Antibody variants against an Ead/Ea22-like family protein

Target, the Ead/Ea22-like family protein: MKGMKLYNRSTIYDLALKTFGPEAQALKLMEEAAELAAAAARNMNGLGSEVDLAGELADVEIMIEQFRLNGMGLMIDFHKQKKLERLAERLGVTYAAE

Starting antibody Fv, with heavy (HC) and light (LC) chains each numbered sequentially: VH: EVKLVESGGGLVKLGGSLKLSCAASGFTFSDYEMSWVRQTPEKRLELVAAISASGILEYYPDTVKGLFTISRDNAKNTLYLQMSRLKSEDTALYYCTRGLTPYYQDFVFAYWGQGTSVTVSS VL: DIVLTQSTSSLSASLGDRVTITCRASQDISFTLSWYQQRPDGTVKLLIYYTDKLHSGVPSRFSGSGSGTDYSLTITNLEQEDIATYFCQQVLNPNSVTFGGGTKLEIK

Predicted structure:
Amino acid sequence: MKGMKLYNRSTIYDLALKTFGPEAQALKLMEEAAELAAAAARNMNGLGSEVDLAGELADVEIMIEQFRLNGMGLMIDFHKQKKLERLAERLGVTYAAE
Amino acid sequence: EVKLVESGGGLVKLGGSLKLSCAASGFTFSDYEMSWVRQTPEKRLELVAAISASGILEYYPDTVKGLFTISRDNAKNTLYLQMSRLKSEDTALYYCTRGLTPYYQDFVFAYWGQGTSVTVSS
Amino acid sequence: DIVLTQSTSSLSASLGDRVTITCRASQDISFTLSWYQQRPDGTVKLLIYYTDKLHSGVPSRFSGSGSGTDYSLTITNLEQEDIATYFCQQVLNPNSVTFGGGTKLEIK
Repeated sequence: MKGMKLYNRSTIYDLALKTFGPEAQALKLMEEAAELAAAAARNMNGLGSEVDLAGELADVEIMIEQFRLNGMGLMIDFHKQKKLERLAERLGVTYAAE
Repeated sequence: EVKLVESGGGLVKLGGSLKLSCAASGFTFSDYEMSWVRQTPEKRLELVAAISASGILEYYPDTVKGLFTISRDNAKNTLYLQMSRLKSEDTALYYCTRGLTPYYQDFVFAYWGQGTSVTVSS
Repeated sequence: DIVLTQSTSSLSASLGDRVTITCRASQDISFTLSWYQQRPDGTVKLLIYYTDKLHSGVPSRFSGSGSGTDYSLTITNLEQEDIATYFCQQVLNPNSVTFGGGTKLEIK
């Protein structure tokens, strides 16, 4: 077997943005979001596969990680903090940031 | 302790070239976005170039695109700025900066060197 | 380019005072504003990122606030070491990473 280059996650995401560009990345996000919604709907109807749902969740998580590293990391963190504070308030507790 | 030491500045003739270096220590260099920020004689700060942790993504403002090249050698913990066809408006103090969060390219300049001075004369 | 305007270029205050430095953006920058301190010797430090997040090691007497186009840095209990020029900076996207013109703070 010939040797393979080993890239870490952040390098793969940088390479993906360089190779495909931001428009293709946005279109892929839209595609993965739609596929996740379809998988969730099947699960609600008792027709879903747990493996299939987990696969679509993973695809969306990878897209989110890609956006985080490619310039949106602090923006996402800011909004996530605000949303967790609102959820905690609705539950009658206080969010302790990790 | 994060430490950034710039070098390679000096007096250069109009149209000339110069290569700046920044030696980094006190952190895992390959994990962070690195940037060059300059301060003009009028005291204005300007981003000049940024490079992702991997070295794959490079960013330049239109004013220096095609003229300046940022690069990094992660094995040597060194950031570079190659400047070409220098103009009088390129006279400035050039700072090396490190990003805030590992792997993020978010343009928050968390740590700064002392700067290296570039003077372009006719 | 997104223009950041620090309307006050120079400010004098007494030790122990509370001062507010403002920064106005030419468009909504959605909290992507940072504050830097440049001391007279040229040393630059990050104070605040993303509007109100305090960078590690920065004294709690520094705070940031704002939204949309209007942002501010507040310094309470001014100390001699706070003599510096303060710059705002926004990071909405790579082609529009810009700094304000600076506000020089002096202690009288």

All structures and binding outcomes here are computer predictions, and none has been measured.

Problem: In the starting antibody, HC Ser54 rests against target Thr11 and hydrogen-bonds to Asp14, HC Tyr103 meets target Ser10 and Leu69, and LC Phe31 has no steady contact. What does HC S54K/HC Y103R/LC F31P do?

Solution: Predicted affinity falls sharply, and the starting design remains the parent. No reliable pose emerges, so the three swaps cannot be told apart.

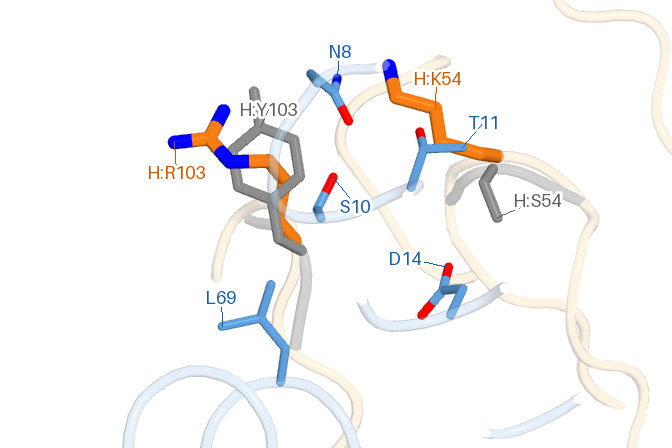
HC S54K/Y103R laid onto the parent's pose near target Ser10, Thr11, Asp14 and Leu69, with old side chains gray, new ones orange and target residues blue. Only one of the repeated predictions is pictured each time, with dashes for its possible hydrogen bonds; the text follows the consensus of the predictions, so the two can differ.

Problem: What happens with HC S54L alone, which replaces the serine bonded to target Asp14 in CDR-H2?

Solution: The predicted loss is large, and the parent stays. The variant's placement is uncertain, but leucine has no hydroxyl to offer Asp14 and may be too bulky beside Thr11.

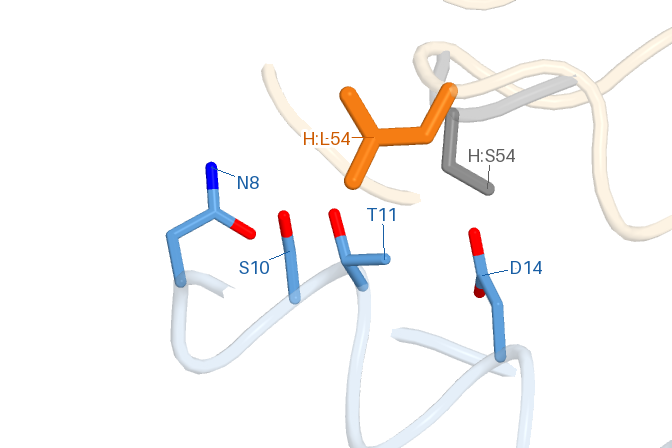
HC S54L laid onto the parent's pose near target Thr11 and Asp14.

Problem: LC Tyr50, in CDR-L2, lies against target Leu74, Met75 and Phe78. How does LC Y50K fare?

Solution: It ranks far lower and is dropped. No dependable pose is found; plausibly, a charge is costly to bury against this nonpolar patch.

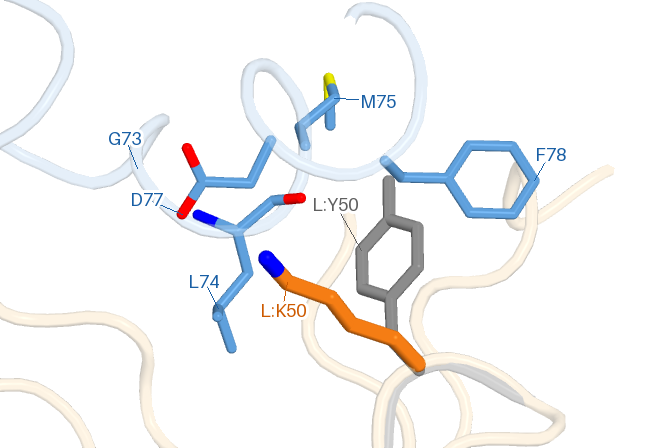
LC Y50K laid onto the parent's pose near target Leu74, Met75 and Phe78.

Problem: What if the same tyrosine on that patch becomes proline, LC Y50P?

Solution: Predicted affinity holds about level, and the parent stays. Proline touches only Phe78, while LC Asp52 gains a salt bridge to target Lys82 that may offset the lost packing. An aromatic ring seems dispensable here.

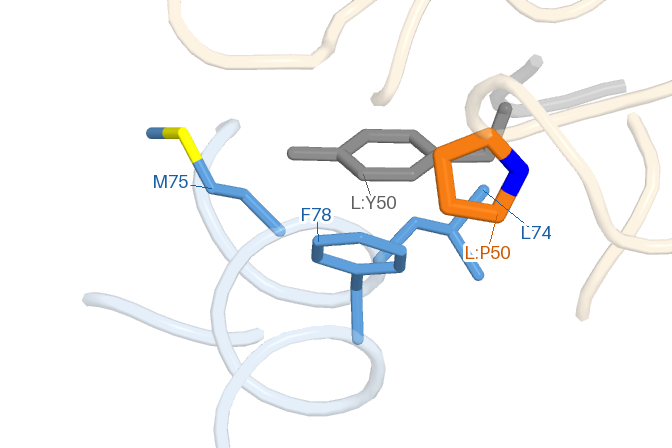
LC Y50P with target Leu74, Met75 and Phe78.

Problem: HC S54G/HC Y103I/LC F31Y alters the serine at target Thr11 and Asp14, the tyrosine at Ser10 and Leu69, and a CDR-L1 residue without steady contact. What follows?

Solution: The variant is predicted to weaken binding and is set aside. Glycine cannot make the side-chain bond to Asp14, but with three swaps and no trustworthy pose, the cause stays open.

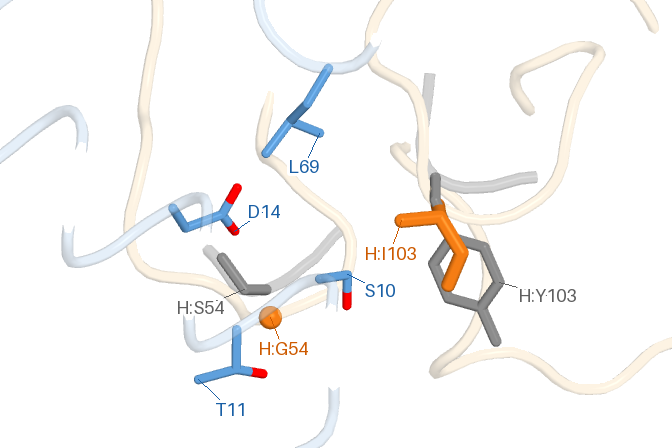
HC S54G/Y103I with target Ser10, Thr11, Asp14 and Leu69.

Problem: HC Gln105, in CDR-H3, makes a backbone-to-backbone hydrogen bond with target Leu69. What does HC Q105K change?

Solution: Predicted affinity rises, and this variant becomes the parent. Lysine keeps that bond, forms a salt bridge with target Asp14, and adds hydrogen bonds to Asn70 and the Leu69 backbone. Its long, positive side chain probably suits this cluster of oxygen atoms.

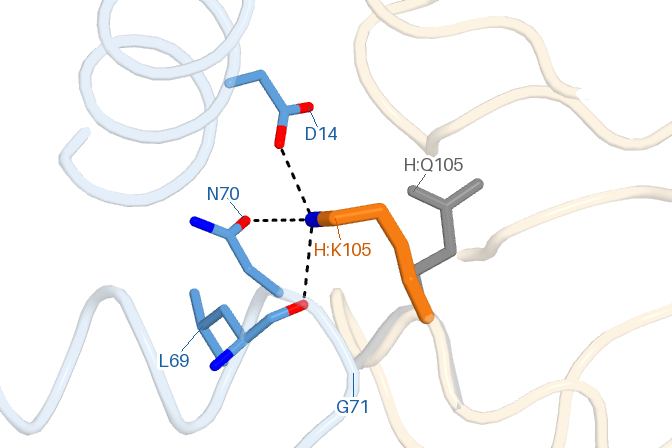
HC Q105K with target Asp14, Leu69 and Asn70.

Problem: HC Tyr104 lies along target Arg68, Leu69 and Gly73 and hydrogen-bonds to Asp77. HC Lys105 pairs with target Asp14, and LC framework residue Tyr49 touches target Leu74. How does HC Y104N/HC K105E/LC Y49F compare?

Solution: It ranks lower and is discarded. Asn104 reaches only Leu69, Glu105 puts a negative charge near Asp14, and HC Tyr103 loses Leu69. Phe49 still meets Leu74, so the HC swaps are the likelier causes.

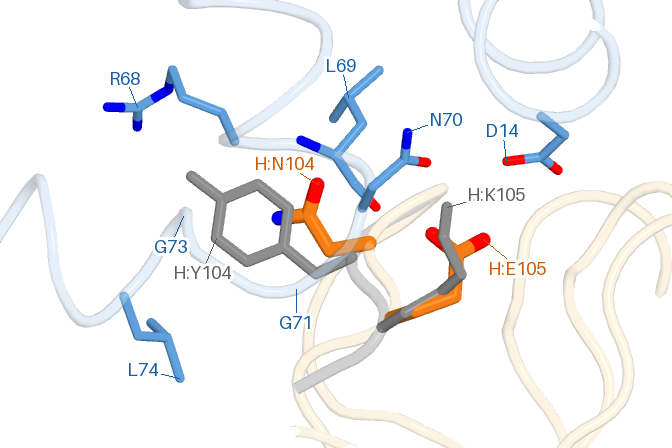
HC Y104N/K105E with target Asp14, Arg68, Leu69 and Gly73.

Problem: HC Asp106 sits against target Leu74. What comes of changing it along with the serine bonded to Asp14 and the tyrosine bonded to Asp77, in HC S54L/HC Y104S/HC D106S?

Solution: Predicted affinity drops steeply, leaving the parent in place. No pose is convincing. S54L alone gave a large predicted loss earlier, so little can be learned about the two new serines.

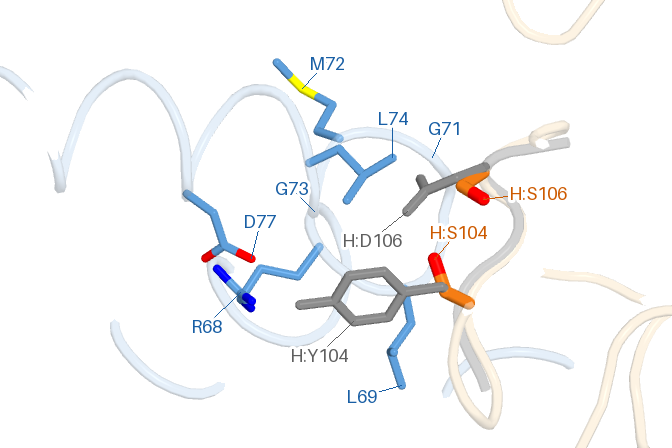
HC Y104S/D106S with target Arg68, Leu69, Leu74 and Asp77.

Problem: LC Lys53, in CDR-L2, has no steady contact with the target. Does LC K53R matter?

Solution: The ranking is about unchanged, and the swap is not kept. Arginine reaches target Phe78, but that contact apparently adds little by itself.

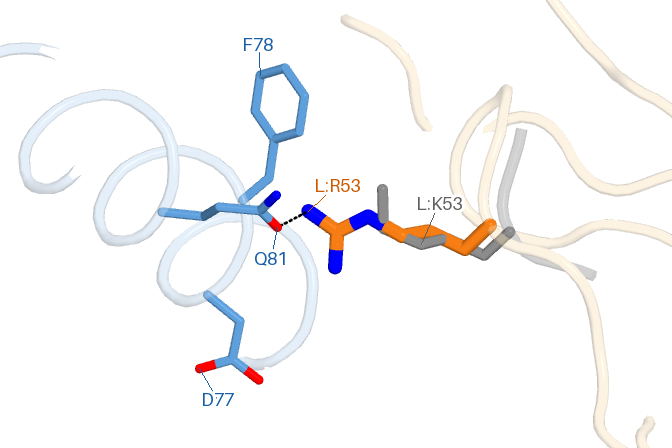
LC K53R with target Asp77, Phe78 and Gln81.

Problem: HC S54T/HC Y104W/LC Y50I replaces the residues facing target Asp14, Asp77 and the patch from Leu74 to Phe78. What is the effect?

Solution: The result is a predicted loss, so the parent stands. The pose shifts: Thr54 still bonds to Asp14, but Trp104 loses Asp77 and makes backbone bonds with Leu69 and Gly71, while Ile50 touches only Phe78. HC Lys105 loses its salt bridge. The larger ring may displace CDR-H3, though it is not tested alone.

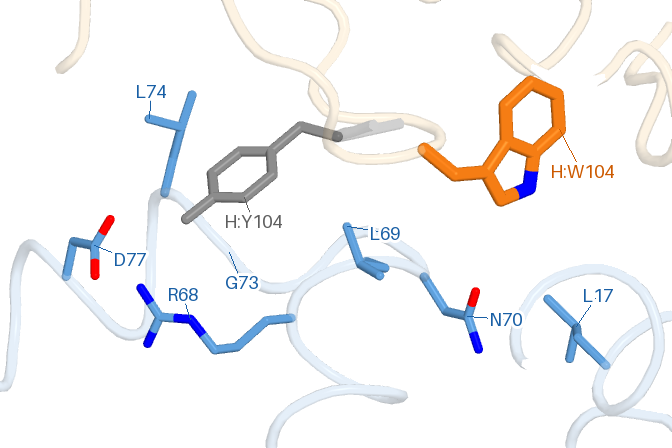
HC Y104W with target Arg68, Leu69, Asn70 and Asp77.

Problem: LC Ser30 and Lys53 lack steady contacts, while LC Tyr50 covers target Leu74, Met75 and Phe78. How does LC S30D/LC Y50M/LC K53R fare?

Solution: It is predicted to strengthen binding, and all three swaps enter the parent. Asp30 hydrogen-bonds to target His79, Met50 keeps the whole nonpolar patch, and Arg53 meets Phe78. HC Leu100 and LC Thr32 also gain contact with Leu74 and Met75, respectively. Since K53R alone changed little, the gain probably needs the new polar bond, the flexible methionine, or both.

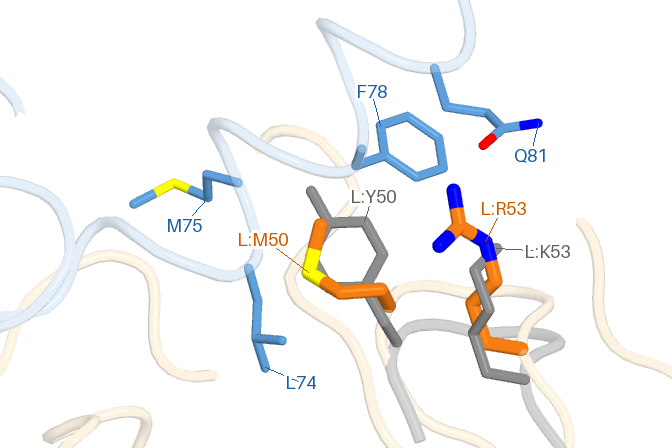
LC Y50M/K53R with target Leu74, Met75, Phe78 and Gln81.

Problem: HC Leu57 lies against target Asp14, Leu17 and Lys18, HC Tyr103 against Ser10 and Leu69, and LC Phe31 now against Phe78. What does HC L57F/HC Y103L/LC F31I do?

Solution: It ranks far below the parent and is not kept. Each swap reshapes a side chain that touches the target, but without a reliable pose none can be singled out.

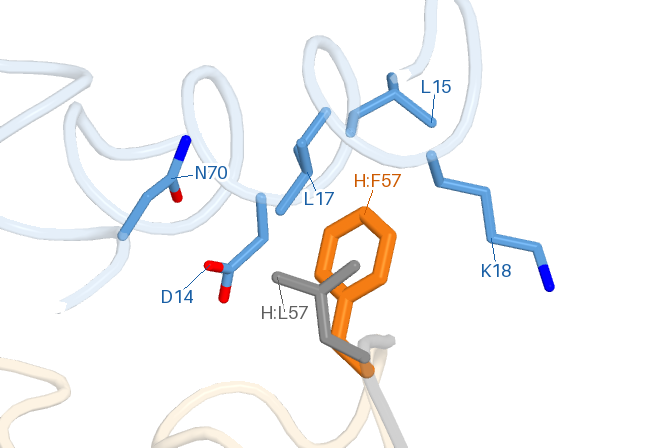
HC L57F with target Asp14, Leu17 and Lys18.

Problem: HC Ile56 touches target Asp14, Leu15 and Lys18, HC Tyr104 bonds to target Asp77, and LC Phe31 meets target Phe78. What about HC I56L/HC Y104F/LC F31Y?

Solution: Predicted affinity falls, and the parent is retained. Tyr31 keeps Phe78, but Leu56 loses Lys18. Phe104 gives up Asp77 and makes backbone bonds with Leu69 and Gly71, and HC Lys105 again loses its salt bridge. The resemblance to the Y104W variant suggests that the tyrosine hydroxyl helps position the loop, though other swaps accompany both.

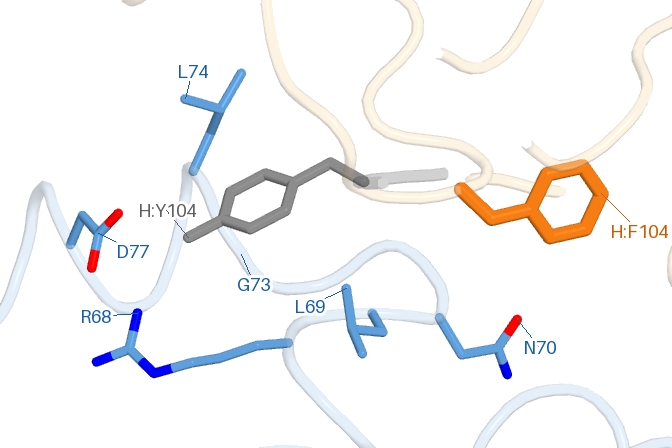
HC Y104F with target Leu69, Gly73, Leu74 and Asp77.

Problem: HC Thr101, in CDR-H3, only grazes target Leu74. What does HC T101I bring?

Solution: A predicted gain makes this variant the parent. Isoleucine also just brushes Leu74, so the contacts do not explain the result.

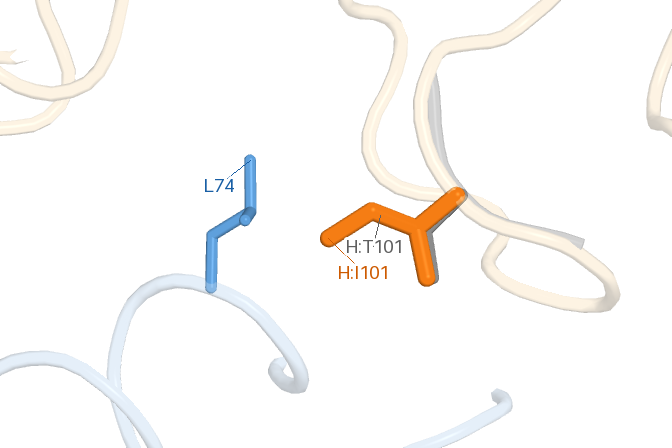
HC T101I with target Leu74.

Problem: HC Ser54 meets target Thr11 and Asp14, while HC Phe107 and Ala110 in CDR-H3 have no steady contacts. How does HC S54T/HC F107K/HC A110G compare?

Solution: It ranks higher, and all three swaps are carried forward. Thr54 preserves the serine's contacts, and Lys107 and Gly110 make no steady ones. HC Asp106 now touches target Gly71 and hydrogen-bonds to the backbone of Gly73 and Leu74, while HC Lys105 loses its backbone-to-backbone bond with Leu69. CDR-H3 may have settled differently, but no single swap can be credited.

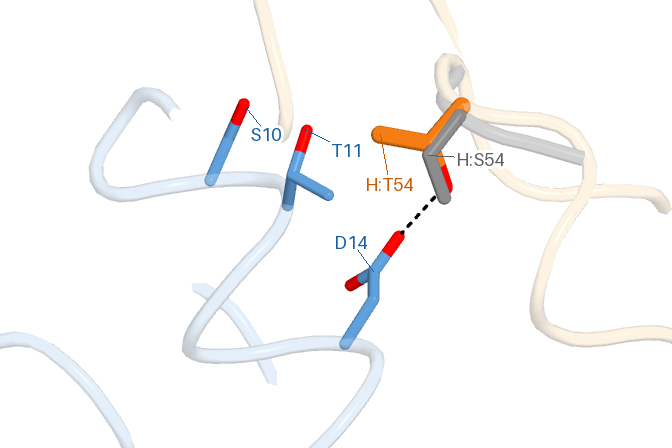
HC S54T with target Ser10, Thr11 and Asp14.

Problem: HC Tyr103 rests on target Ser10 and Leu69. What does HC Y103H do on its own?

Solution: Predicted binding is much the same, so tyrosine stays. Histidine keeps both neighbours and adds a hydrogen bond to Ser10, suggesting that a smaller polar ring can do the same job.

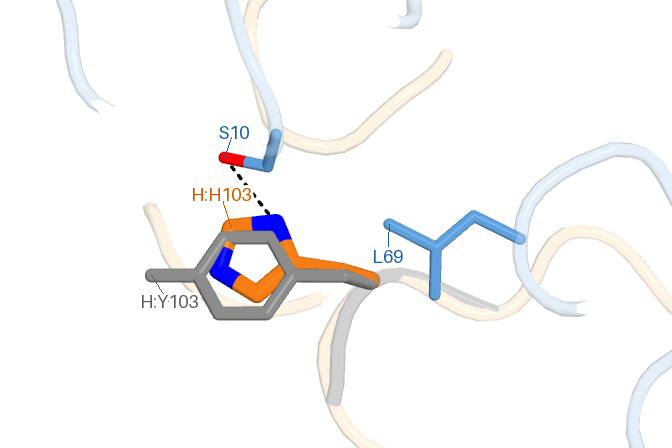
HC Y103H with target Ser10 and Leu69.

Problem: HC Ile56, in CDR-H2, now touches target Thr11, Asp14, Leu15 and Lys18. How does HC I56W fare?

Solution: The swap is predicted to weaken binding and is dropped. Tryptophan reaches target Tyr7 but loses Lys18. Elsewhere, HC Lys105 loses its bond to Asn70 and LC Leu92 leaves Met75, so the bulky ring may nudge the whole antibody.

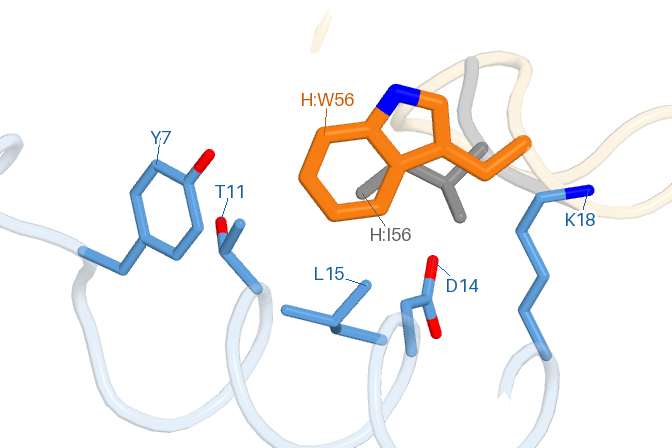
HC I56W with target Tyr7, Thr11, Asp14, Leu15 and Lys18.

Problem: LC Leu92, in CDR-L3, touches target Met75. What follows from LC L92V?

Solution: Predicted affinity hardly moves, and leucine is kept. Valine still reaches Met75, so either nonpolar side chain seems adequate.

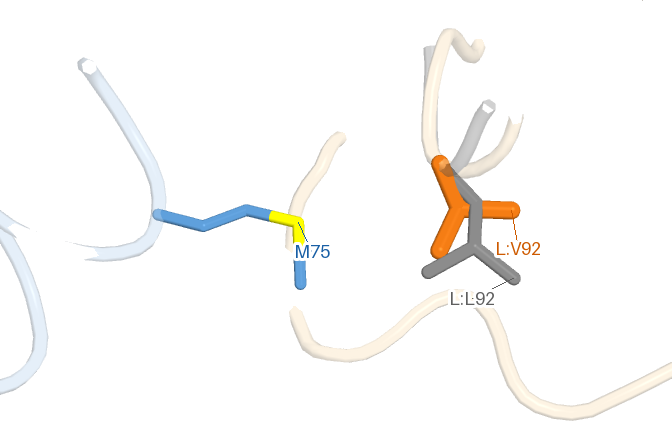
LC L92V with target Met75.

The best design carries HC S54T/T101I/Q105K/F107K/A110G and LC S30D/Y50M/K53R. It ranks far above the start, with a confidently predicted interface.

Its sequence: VH: EVKLVESGGGLVKLGGSLKLSCAASGFTFSDYEMSWVRQTPEKRLELVAAISATGILEYYPDTVKGLFTISRDNAKNTLYLQMSRLKSEDTALYYCTRGLIPYYKDKVFGYWGQGTSVTVSS VL: DIVLTQSTSSLSASLGDRVTITCRASQDIDFTLSWYQQRPDGTVKLLIYMTDRLHSGVPSRFSGSGSGTDYSLTITNLEQEDIATYFCQQVLNPNSVTFGGGTKLEIK

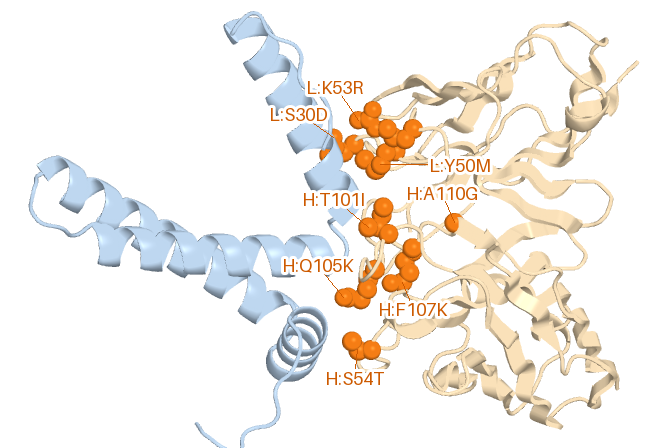
The final complex, with the target pale blue, the binder pale orange and side chains that differ from the start shown as orange spheres.

The predictions favor surrounding target Asp14 with hydroxyls from HC Ser52 and a serine or threonine at HC 54, plus a positive lysine at HC 105. HC Ile56 and Leu57 supply medium-sized nonpolar side chains along the same helix. In CDR-H3, they favor tyrosine or histidine at 103, tyrosine at 104 to reach target Asp77, and Asp106 against the backbone of target Gly73 and Leu74. Isoleucine at HC 101 also helps, for reasons unclear.

Target Leu74, Met75 and Phe78 are best served in these models by nonpolar or aromatic partners, such as LC Phe31, Tyr49, Met50 and Leu92, with LC Asp30 bonding to His79 at the edge. The predictions argue most directly against leucine at HC 54, tryptophan at HC 56 and lysine at LC 50. On the weaker evidence of combined swaps, they also discourage a negative charge at HC 105 and replacing HC Tyr104.